# Reading a minibinder's interface with CqsS

The target is the CAI-1 autoinducer sensor kinase/phosphatase CqsS from Planctomycetota, possibly just one domain of it. Every structure and outcome here reflects a computer's prediction of the interface, and none is a laboratory measurement.

Target: MQPFAKPKRCVIADDVRASRKTVSAWLRQNEFECTEVEDGLLAWDAICEQPPDLLVTDLEMPNLCGLELLEKVRHAENEQIRQIPVLVMTSLRDGQTLNVVRSLGGSGLLHKPLDMQATLSVILNLVAGHDNIRSYSQCVGDAGSPIDGAISPTLRRLLKTVAKHESSG

Starting design: GLTIKDKMMQSPRFRKLMKERMLAHPDALPGIDFDNDEKLFRFVRKHREIMVNAFFTQEEIAELEREVQ

Predicted structure:
Amino acid sequence: MQPFAKPKRCVIADDVRASRKTVSAWLRQNEFECTEVEDGLLAWDAICEQPPDLLVTDLEMPNLCGLELLEKVRHAENEQIRQIPVLVMTSLRDGQTLNVVRSLGGSGLLHKPLDMQATLSVILNLVAGHDNIRSYSQCVGDAGSPIDGAISPTLRRLLKTVAKHESSG
Amino acid sequence: GLTIKDKMMQSPRFRKLMKERMLAHPDALPGIDFDNDEKLFRFVRKHREIMVNAFFTQEEIAELEREVQ
Repeated sequence: MQPFAKPKRCVIADDVRASRKTVSAWLRQNEFECTEVEDGLLAWDAICEQPPDLLVTDLEMPNLCGLELLEKVRHAENEQIRQIPVLVMTSLRDGQTLNVVRSLGGSGLLHKPLDMQATLSVILNLVAGHDNIRSYSQCVGDAGSPIDGAISPTLRRLLKTVAKHESSG
Repeated sequence: GLTIKDKMMQSPRFRKLMKERMLAHPDALPGIDFDNDEKLFRFVRKHREIMVNAFFTQEEIAELEREVQ
């Protein structure tokens, strides 16, 4: 009697409404309850209020970027929060930035535009704890190496957000 | 005890390189006080996965780690 199984819960953080609504619609059709948020601070609040089974997040968001959100999740005092599977959805293909996502403990990565079947397959495996789909490694590909410590324009923008939060402290 | 990454991050060579590389990108690090090493490296430690992997290749990290073993 599978109808009595509790639905999985997802927090979806993306400031782009079309992407957020598309993923939310796909997940709701597949027995997820979704909380949609427009930035990383709202995502963090939702996570702390009721830890989800999955976080889906973009990287470039206002108020708290996806790198900062992932960092907060993985450094949380609550073990349930620290262990949340995190799927990053992004149009970014910058290998330096994507390598940082990996080092922060991202659980999976998909490039926009998203394909429904591929997205659901990755999500269901992440939630089930299976590692038979190597979505993260296959999506990152060859990470670009910095040249003499240079950082990409994308990573500079994200670091600027991180540094601003420390300096405004 | 300290992990190897913790020892690497405390080493004089890592600290010199990290600061030099951060100074090369001041537009990415607004408000960081480069004249206060304690505050600067508190920021680096707080965001260590972001900062270390932003400014160093995996090969460089491995070399720095071997130096403190």

The binder has 69 residues. Below, residues numbered up to 60 are the binder's, and those from 65 upward are the target's.

A binder loop carrying His25, Ala28 and Pro30 lies along the target from Gly149 to Lys164. Phe43, Lys46 and His47 gather around the target's Glu166. The binder's fourth helix sets Ile50 against Leu67, Val100 and Leu104, with Ala54 and Phe55 on neighbouring hydrophobic surface. Each round alters the running best, which begins as this design.

## The long loop and third helix

Round 1 is H25Y. His25 hydrogen-bonds to the backbone of the target's Gly149 and rests against Ala150 and Ile151. Is it true that this leaves binding unaffected?

Result: No, predicted binding rises, and H25Y is carried forward. Tyr25 keeps the packing, reaches Arg156 and hydrogen-bonds to Ile151's backbone. The longer ring probably covers this surface better while still offering a polar tip.

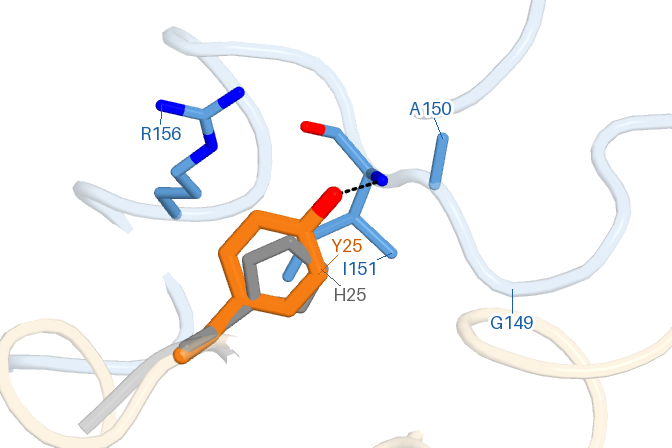
H25Y beside Gly149, Ala150, Ile151 and Arg156, with the old side chain gray, the new one orange and target residues blue. Here and below, any dashes link polar atoms that lie close in one sampled model; the text counts only contacts that most of the models share.

Round 2 combines R21Y and L29E. Arg21, in the second helix, lies against Gly149, while the loop's Leu29 grazes Ala163. Does the pair damage binding?

Result: It does; predicted binding suffers badly, and the pair is dropped. No reliable binding arrangement emerges, so the contacts cannot show which substitution is responsible.

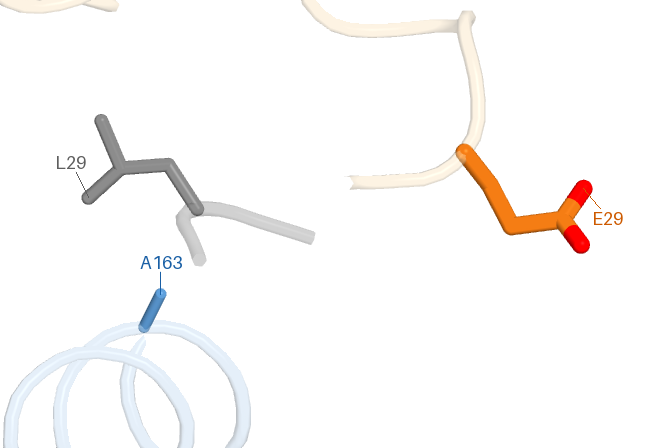
L29E near Ala163, with the variant laid onto the earlier design's pose.

Round 3 is F43R. Phe43, in the third helix, sits against Val162, Ala163 and Glu166. How does the variant stack up against the running best?

Result: Behind it, in the prediction. Arg43 forms a salt bridge with Glu166 but leaves Val162 and Ala163. An exposed charge pair seems a poor trade for covering nonpolar surface.

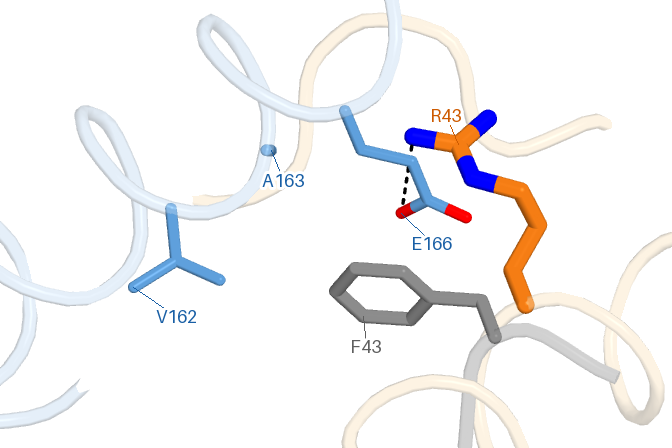
F43R with Val162, Ala163 and Glu166.

Round 4 combines A28D and E59A. Ala28 touches Arg156 and shares a backbone hydrogen bond with Lys160; Glu59, in the fifth helix, has no lasting target contact. Would these hurt binding?

Result: No, they are predicted to help, and both join the running best. Asp28 retains those contacts and adds a salt bridge to Arg156, while Ala59 stays off the target. The bridge is a plausible contributor, but neither substitution is tested alone.

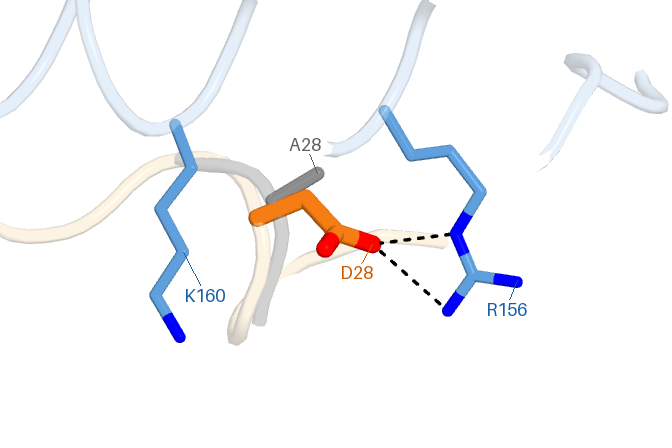
A28D with Arg156 and Lys160.

Round 5 combines P30I and K46H. Pro30 nestles against Lys160, Ala163 and Lys164, and Lys46 forms a salt bridge with Glu166. Does the pair reduce affinity?

Result: Yes, predicted affinity decreases. Ile30 loses steady contact, His46 only brushes the target, and Asp28's backbone bond to Lys160 disappears. Proline's rigidity may help shape the loop, though the two effects cannot be separated.

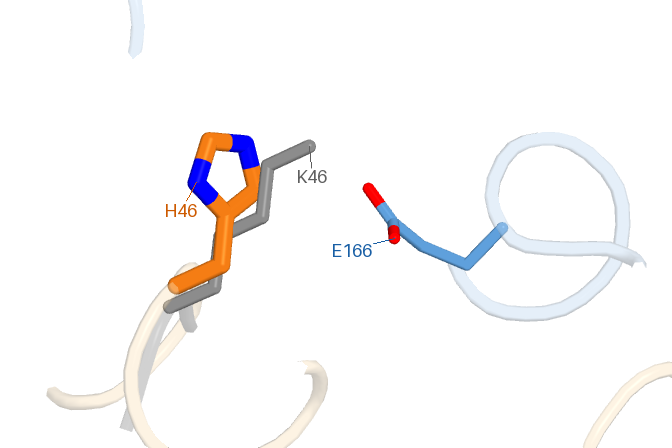
K46H beside Glu166.

## The fourth helix and flanking loops

Round 6 is I50V. In the running best, Ile50 presses against Val100 and Leu104. Is this a favourable change?

Result: No, it is predicted to be strongly unfavourable. Val50 keeps Val100 but loses Leu104. Valine is just one carbon smaller, suggesting that this hydrophobic site needs a close fit.

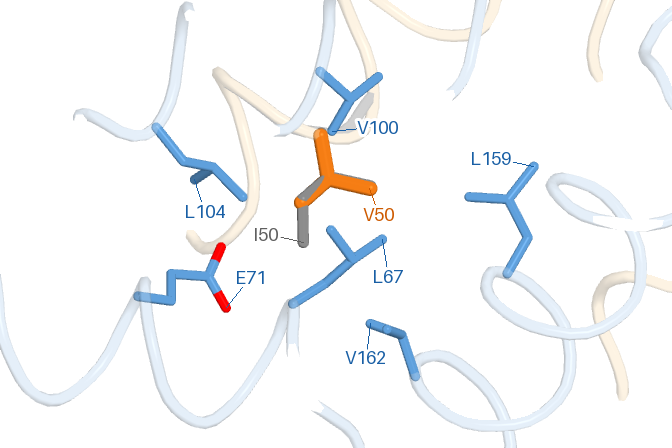
I50V among Leu67, Val100, Leu104 and neighbouring target residues.

Round 7 is H47R. His47, in the loop before the fourth helix, hydrogen-bonds to Glu71 and Glu166 and touches Val162. Is it true that binding is unaffected?

Result: No, predicted binding drops. Arg47 forms salt bridges with Glu68, Glu71 and Glu166, but Glu49 loses its packing against Ser103, and Ile50 leaves Val100. The longer side chain may unseat the helix despite its complementary charge.

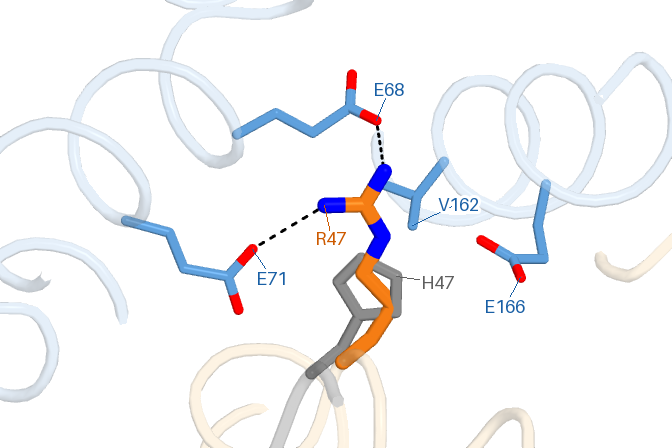
H47R with Glu68, Glu71, Val162 and Glu166.

Round 8 is I50K, again replacing the side chain that meets Val100 and Leu104. Does it damage binding?

Result: It does; predicted binding suffers severely, with no dependable placement of the binder. Burying a charge among hydrophobic residues is probably too costly.

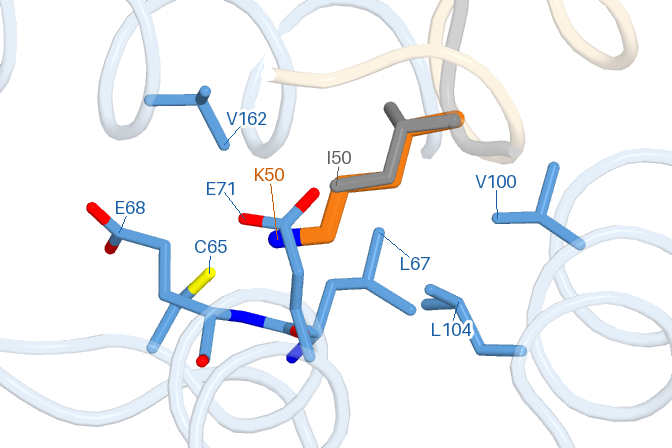
I50K near Leu67, Val100 and Leu104, with the variant laid onto the earlier design's pose.

Round 9 is Y25H. Tyr25 now hydrogen-bonds to the backbones of Gly149 and Ile151 and lies against Ile151 and Arg156. How does the variant compare with the running best?

Result: Far behind it in predicted binding. His25 retains only the packing against Ile151. Together with round 1, this suggests that tyrosine's reach matters here.

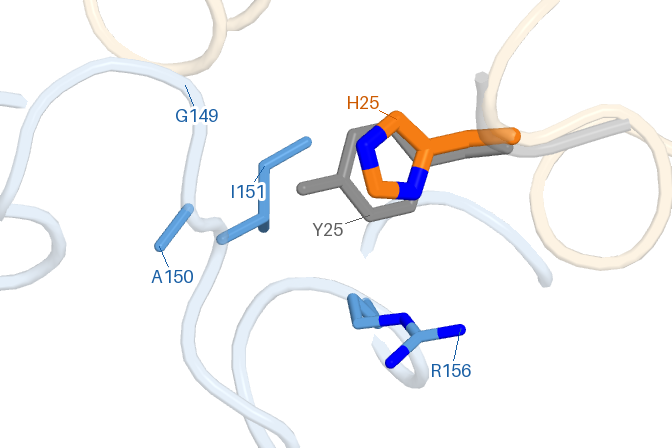
Y25H with Gly149, Ala150, Ile151 and Arg156.

## Around the target's Glu71 and Glu166

Round 10 is K46R. Lys46 touches Glu166 and pairs with its charge. Would this hurt binding?

Result: No, the prediction shows no real effect, and the running best keeps lysine. Arg46 only skims Glu71 and Glu166, so the original salt bridge probably contributes little.

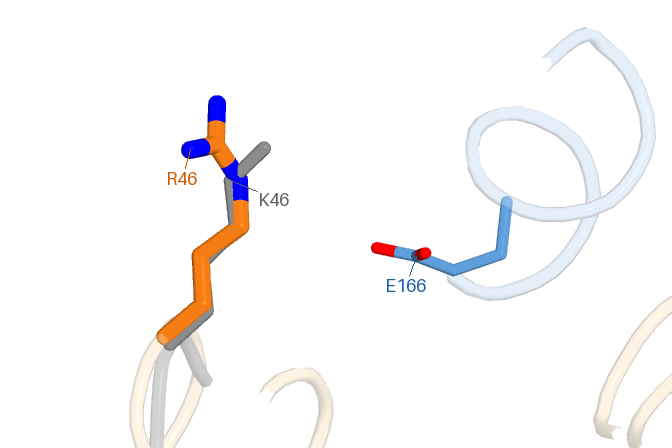
K46R beside Glu166.

Round 11 combines D28E, K46R, E49A and N53Q. Asp28 and Lys46 form salt bridges with Arg156 and Glu166, respectively. In the fourth helix, Glu49 hydrogen-bonds to His75 and sits near the like-charged Glu71, while Asn53 hydrogen-bonds to Ser103. Does the set reduce affinity?

Result: Yes, predicted affinity falls. Arg46 holds its bridge, but Glu28 loses both its bridge and the backbone bond to Lys160. Ala49 and Gln53 pack without the old hydrogen bonds, and Ile50 leaves Leu104. Together, these losses may outweigh relief from the repulsion with Glu71.

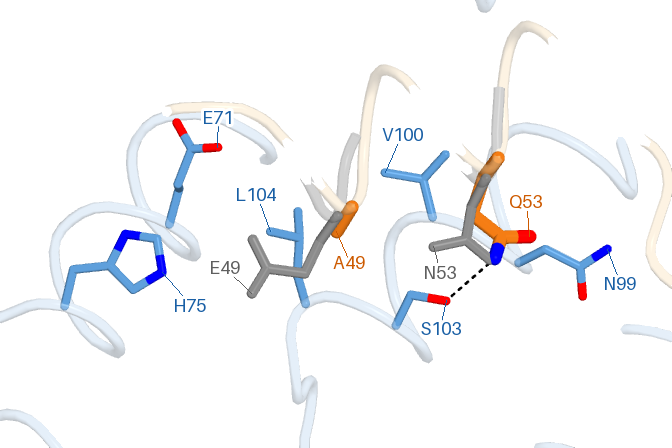
E49A and N53Q with Glu71, His75, Asn99, Val100, Ser103 and Leu104.

Round 12 combines Y25H, D28A, R45K and H47F. Tyr25 and Asp28 both meet Arg156, Arg45 has no steady target contact, and His47 links Glu71 and Glu166. Is the combination favourable?

Result: No, it is predicted to be very unfavourable, and no convincing complex forms. Y25H is already costly alone, and phenylalanine cannot supply His47's side-chain hydrogen bonds, but each substitution's share is unknown.

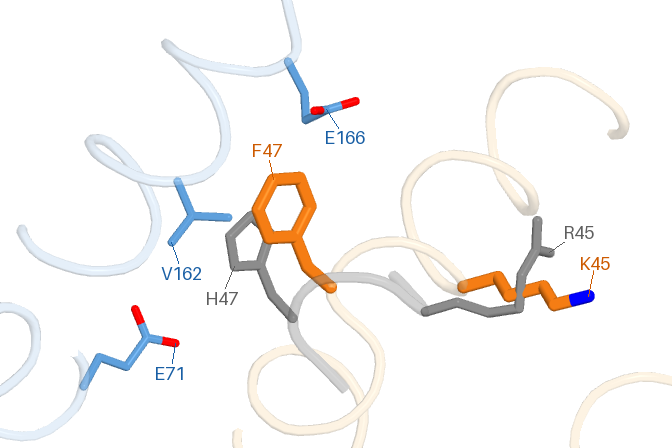
H47F and R45K, with the target's Glu71, Val162 and Glu166.

Round 13 combines D28A, R48Q, M51I and N53Y. Asp28 pairs with Arg156, Arg48 has no lasting target contact, Met51 grazes Leu159, and Asn53 touches Val100 and hydrogen-bonds to Ser103. Is it true that these leave binding unaffected?

Result: No, predicted binding rises, and all four are carried forward. Tyr53 lies against Val100 and Ser103, Ile50 gains Leu67, and Glu49 gains a backbone hydrogen bond with Ser103. Gln48 and Ile51 still make little or no contact. Better seating of the helix may explain the gain, though no substitution earns individual credit. Ala28 keeps the backbone bond to Lys160, and the lost salt bridge appears dispensable.

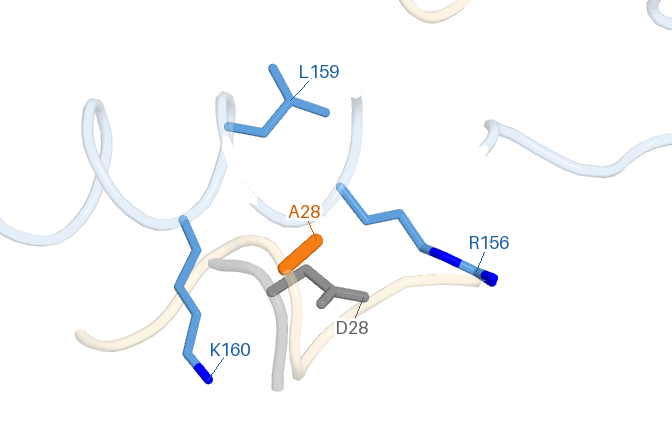
D28A with Arg156, Leu159 and Lys160.

## The hydrophobic face and its rim

Round 14 combines E49F, I50N, A54I and E60W. Glu49 bonds to His75 and Ser103, Ile50 meets Leu67, Val100 and Leu104, and Ala54 touches Leu155 and Leu159. Glu60 makes no steady target contact. Does the set damage binding?

Result: It does; predicted binding suffers greatly, leaving no trustworthy pose. Polar asparagine at the hydrophobic site is a likely cause, though the bulkier replacements could also contribute.

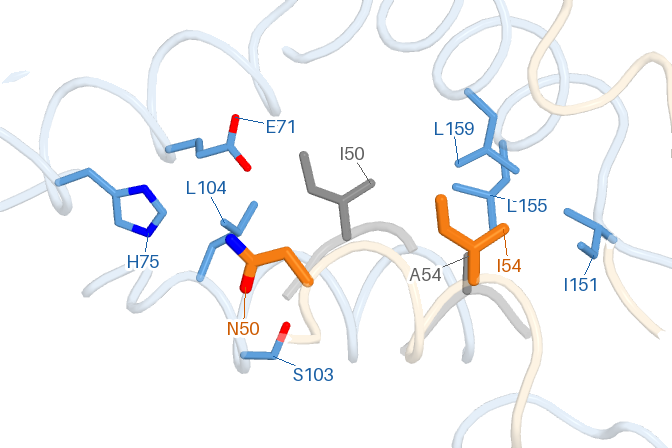
A54I and I50N near Leu104, Ile151, Leu155 and Leu159, with the variant laid onto the earlier design's pose.

Round 15 is H47D, replacing the histidine that hydrogen-bonds to Glu71 and Glu166. How does it stack up against the running best?

Result: Far behind it, by prediction. Asp47 loses both bonds and puts a negative charge beside Glu166, while Tyr25 and Pro30 also shed contacts. Repulsion probably disturbs the wider interface.

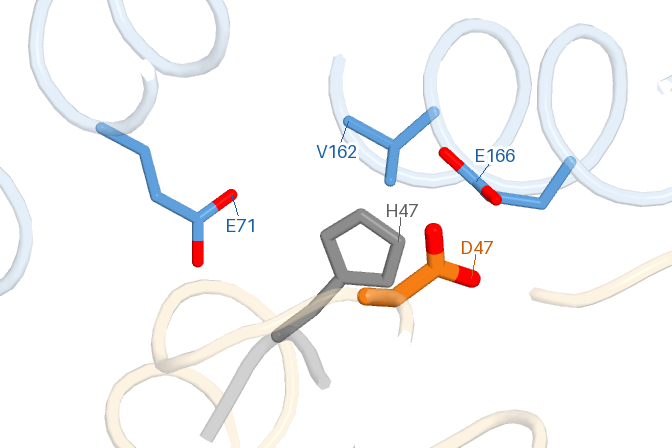
H47D with Glu71, Val162 and Glu166.

Round 16 combines Y25T and F43T. Tyr25 covers Ala150, Ile151 and Arg156, and Phe43 covers Val162, Ala163 and Glu166. Would the pair hurt binding?

Result: Yes, it is predicted to hurt considerably. Thr25 scarcely reaches the target, and Thr43 keeps only Glu166. Threonine seems too small to replace these rings, although the losses are not tested separately.

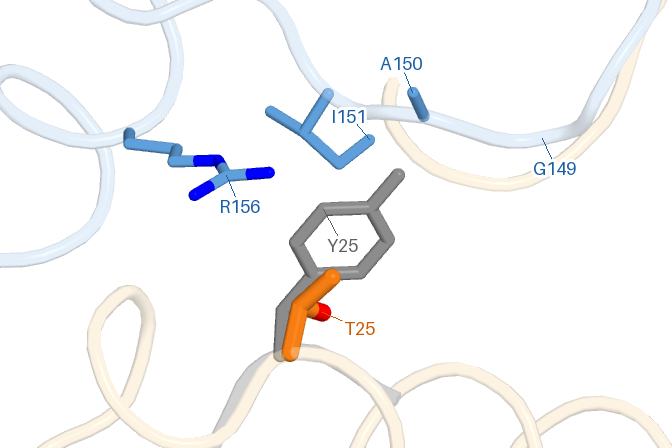
Y25T with Gly149, Ala150, Ile151 and Arg156.

Round 17 combines E49Y and I50A. Glu49 bonds to His75 and Ser103, beside Ile50's contacts with Leu67, Val100 and Leu104. Does the pair reduce affinity?

Result: Yes, predicted affinity drops sharply, and the binder's position becomes uncertain. Alanine probably leaves a cavity, consistent with round 6; the tyrosine's own effect is unknown.

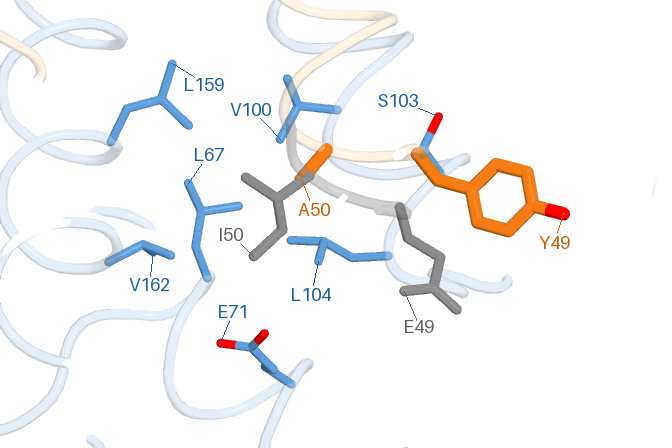
E49Y and I50A near Leu67, Glu71, Val100, Ser103 and Leu104, with the variant laid onto the earlier design's pose.

Round 18 combines A54T and Q58L. Ala54 touches Leu155 and Leu159, and Gln58, in the fifth helix, hydrogen-bonds to Asn99. Is the pair favourable?

Result: No, the prediction is unfavourable. Thr54 trades Leu159 for Ile151, and Leu58 touches Asn99 without bonding to it. Either crowding or the missing hydrogen bond could explain the decline.

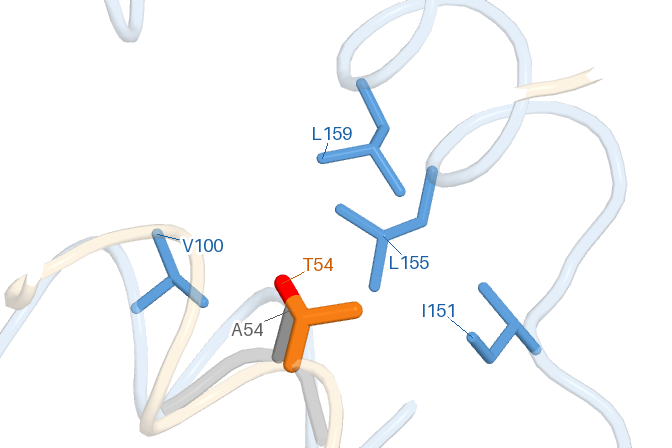
A54T with Val100, Ile151, Leu155 and Leu159.

Round 19 is I50L, changing the side chain set against Leu67, Val100 and Leu104. Is it true that binding is unaffected?

Result: No, predicted binding drops. Leu50 keeps Val100 and Leu104 but exchanges Leu67 for Leu159. Leucine and isoleucine are the same size, so the position of the branch probably matters.

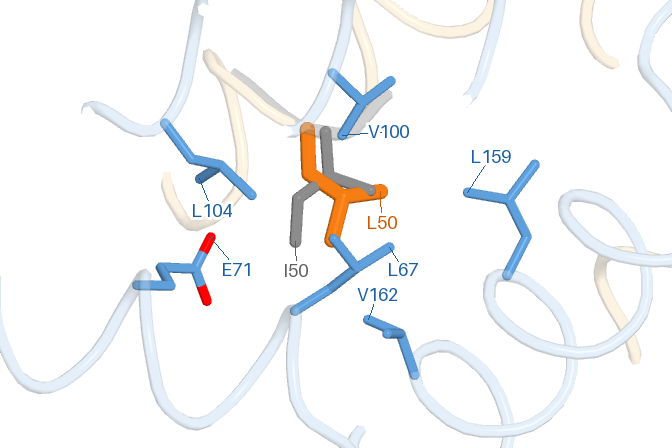
I50L among Leu67, Val100, Leu104 and Leu159.

## The whole interface

The overall best is the design from round 13, which differs from the start by H25Y, R48Q, M51I, N53Y and E59A. Its predicted binding is far better than the starting design's, and its interface is modelled with confidence.

Final design: GLTIKDKMMQSPRFRKLMKERMLAYPDALPGIDFDNDEKLFRFVRKHQEIIVYAFFTQAEIAELEREVQ

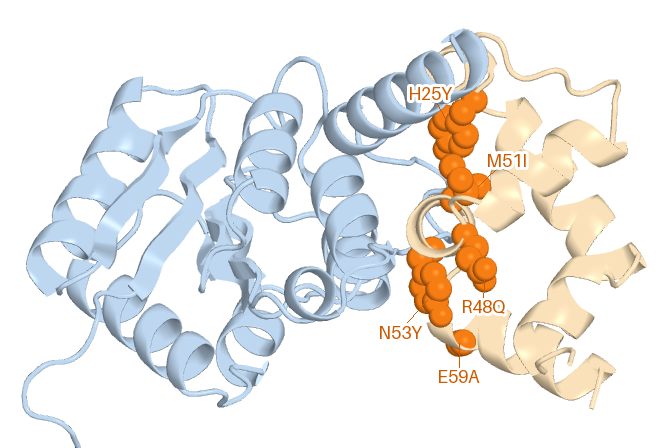
The final complex, with the target pale blue, the binder pale orange and side chains that differ from the start as orange spheres.

## What this target wants

The predictions favour a closely fitted hydrophobic centre, with isoleucine at binder position 50 against the target's Leu67, Val100 and Leu104. Valine, leucine and lysine all do worse there. They also favour tyrosine at 25, spanning Ile151 and Arg156, phenylalanine at 43 over Val162 and Ala163, and histidine at 47, hydrogen-bonding to both Glu71 and Glu166.

Pro30, Tyr53, a small Ala54 and a polar Gln58 belong to the favoured design, but their evidence comes only from combined substitutions. Position 46 accepts lysine or arginine, and position 28 appears in improved designs as either aspartate or alanine.

The predictions argue against shrinking the aromatic contacts, burying charge at 50 or placing an acid at 47. Above all, they discourage giving up snug packing to gain a salt bridge.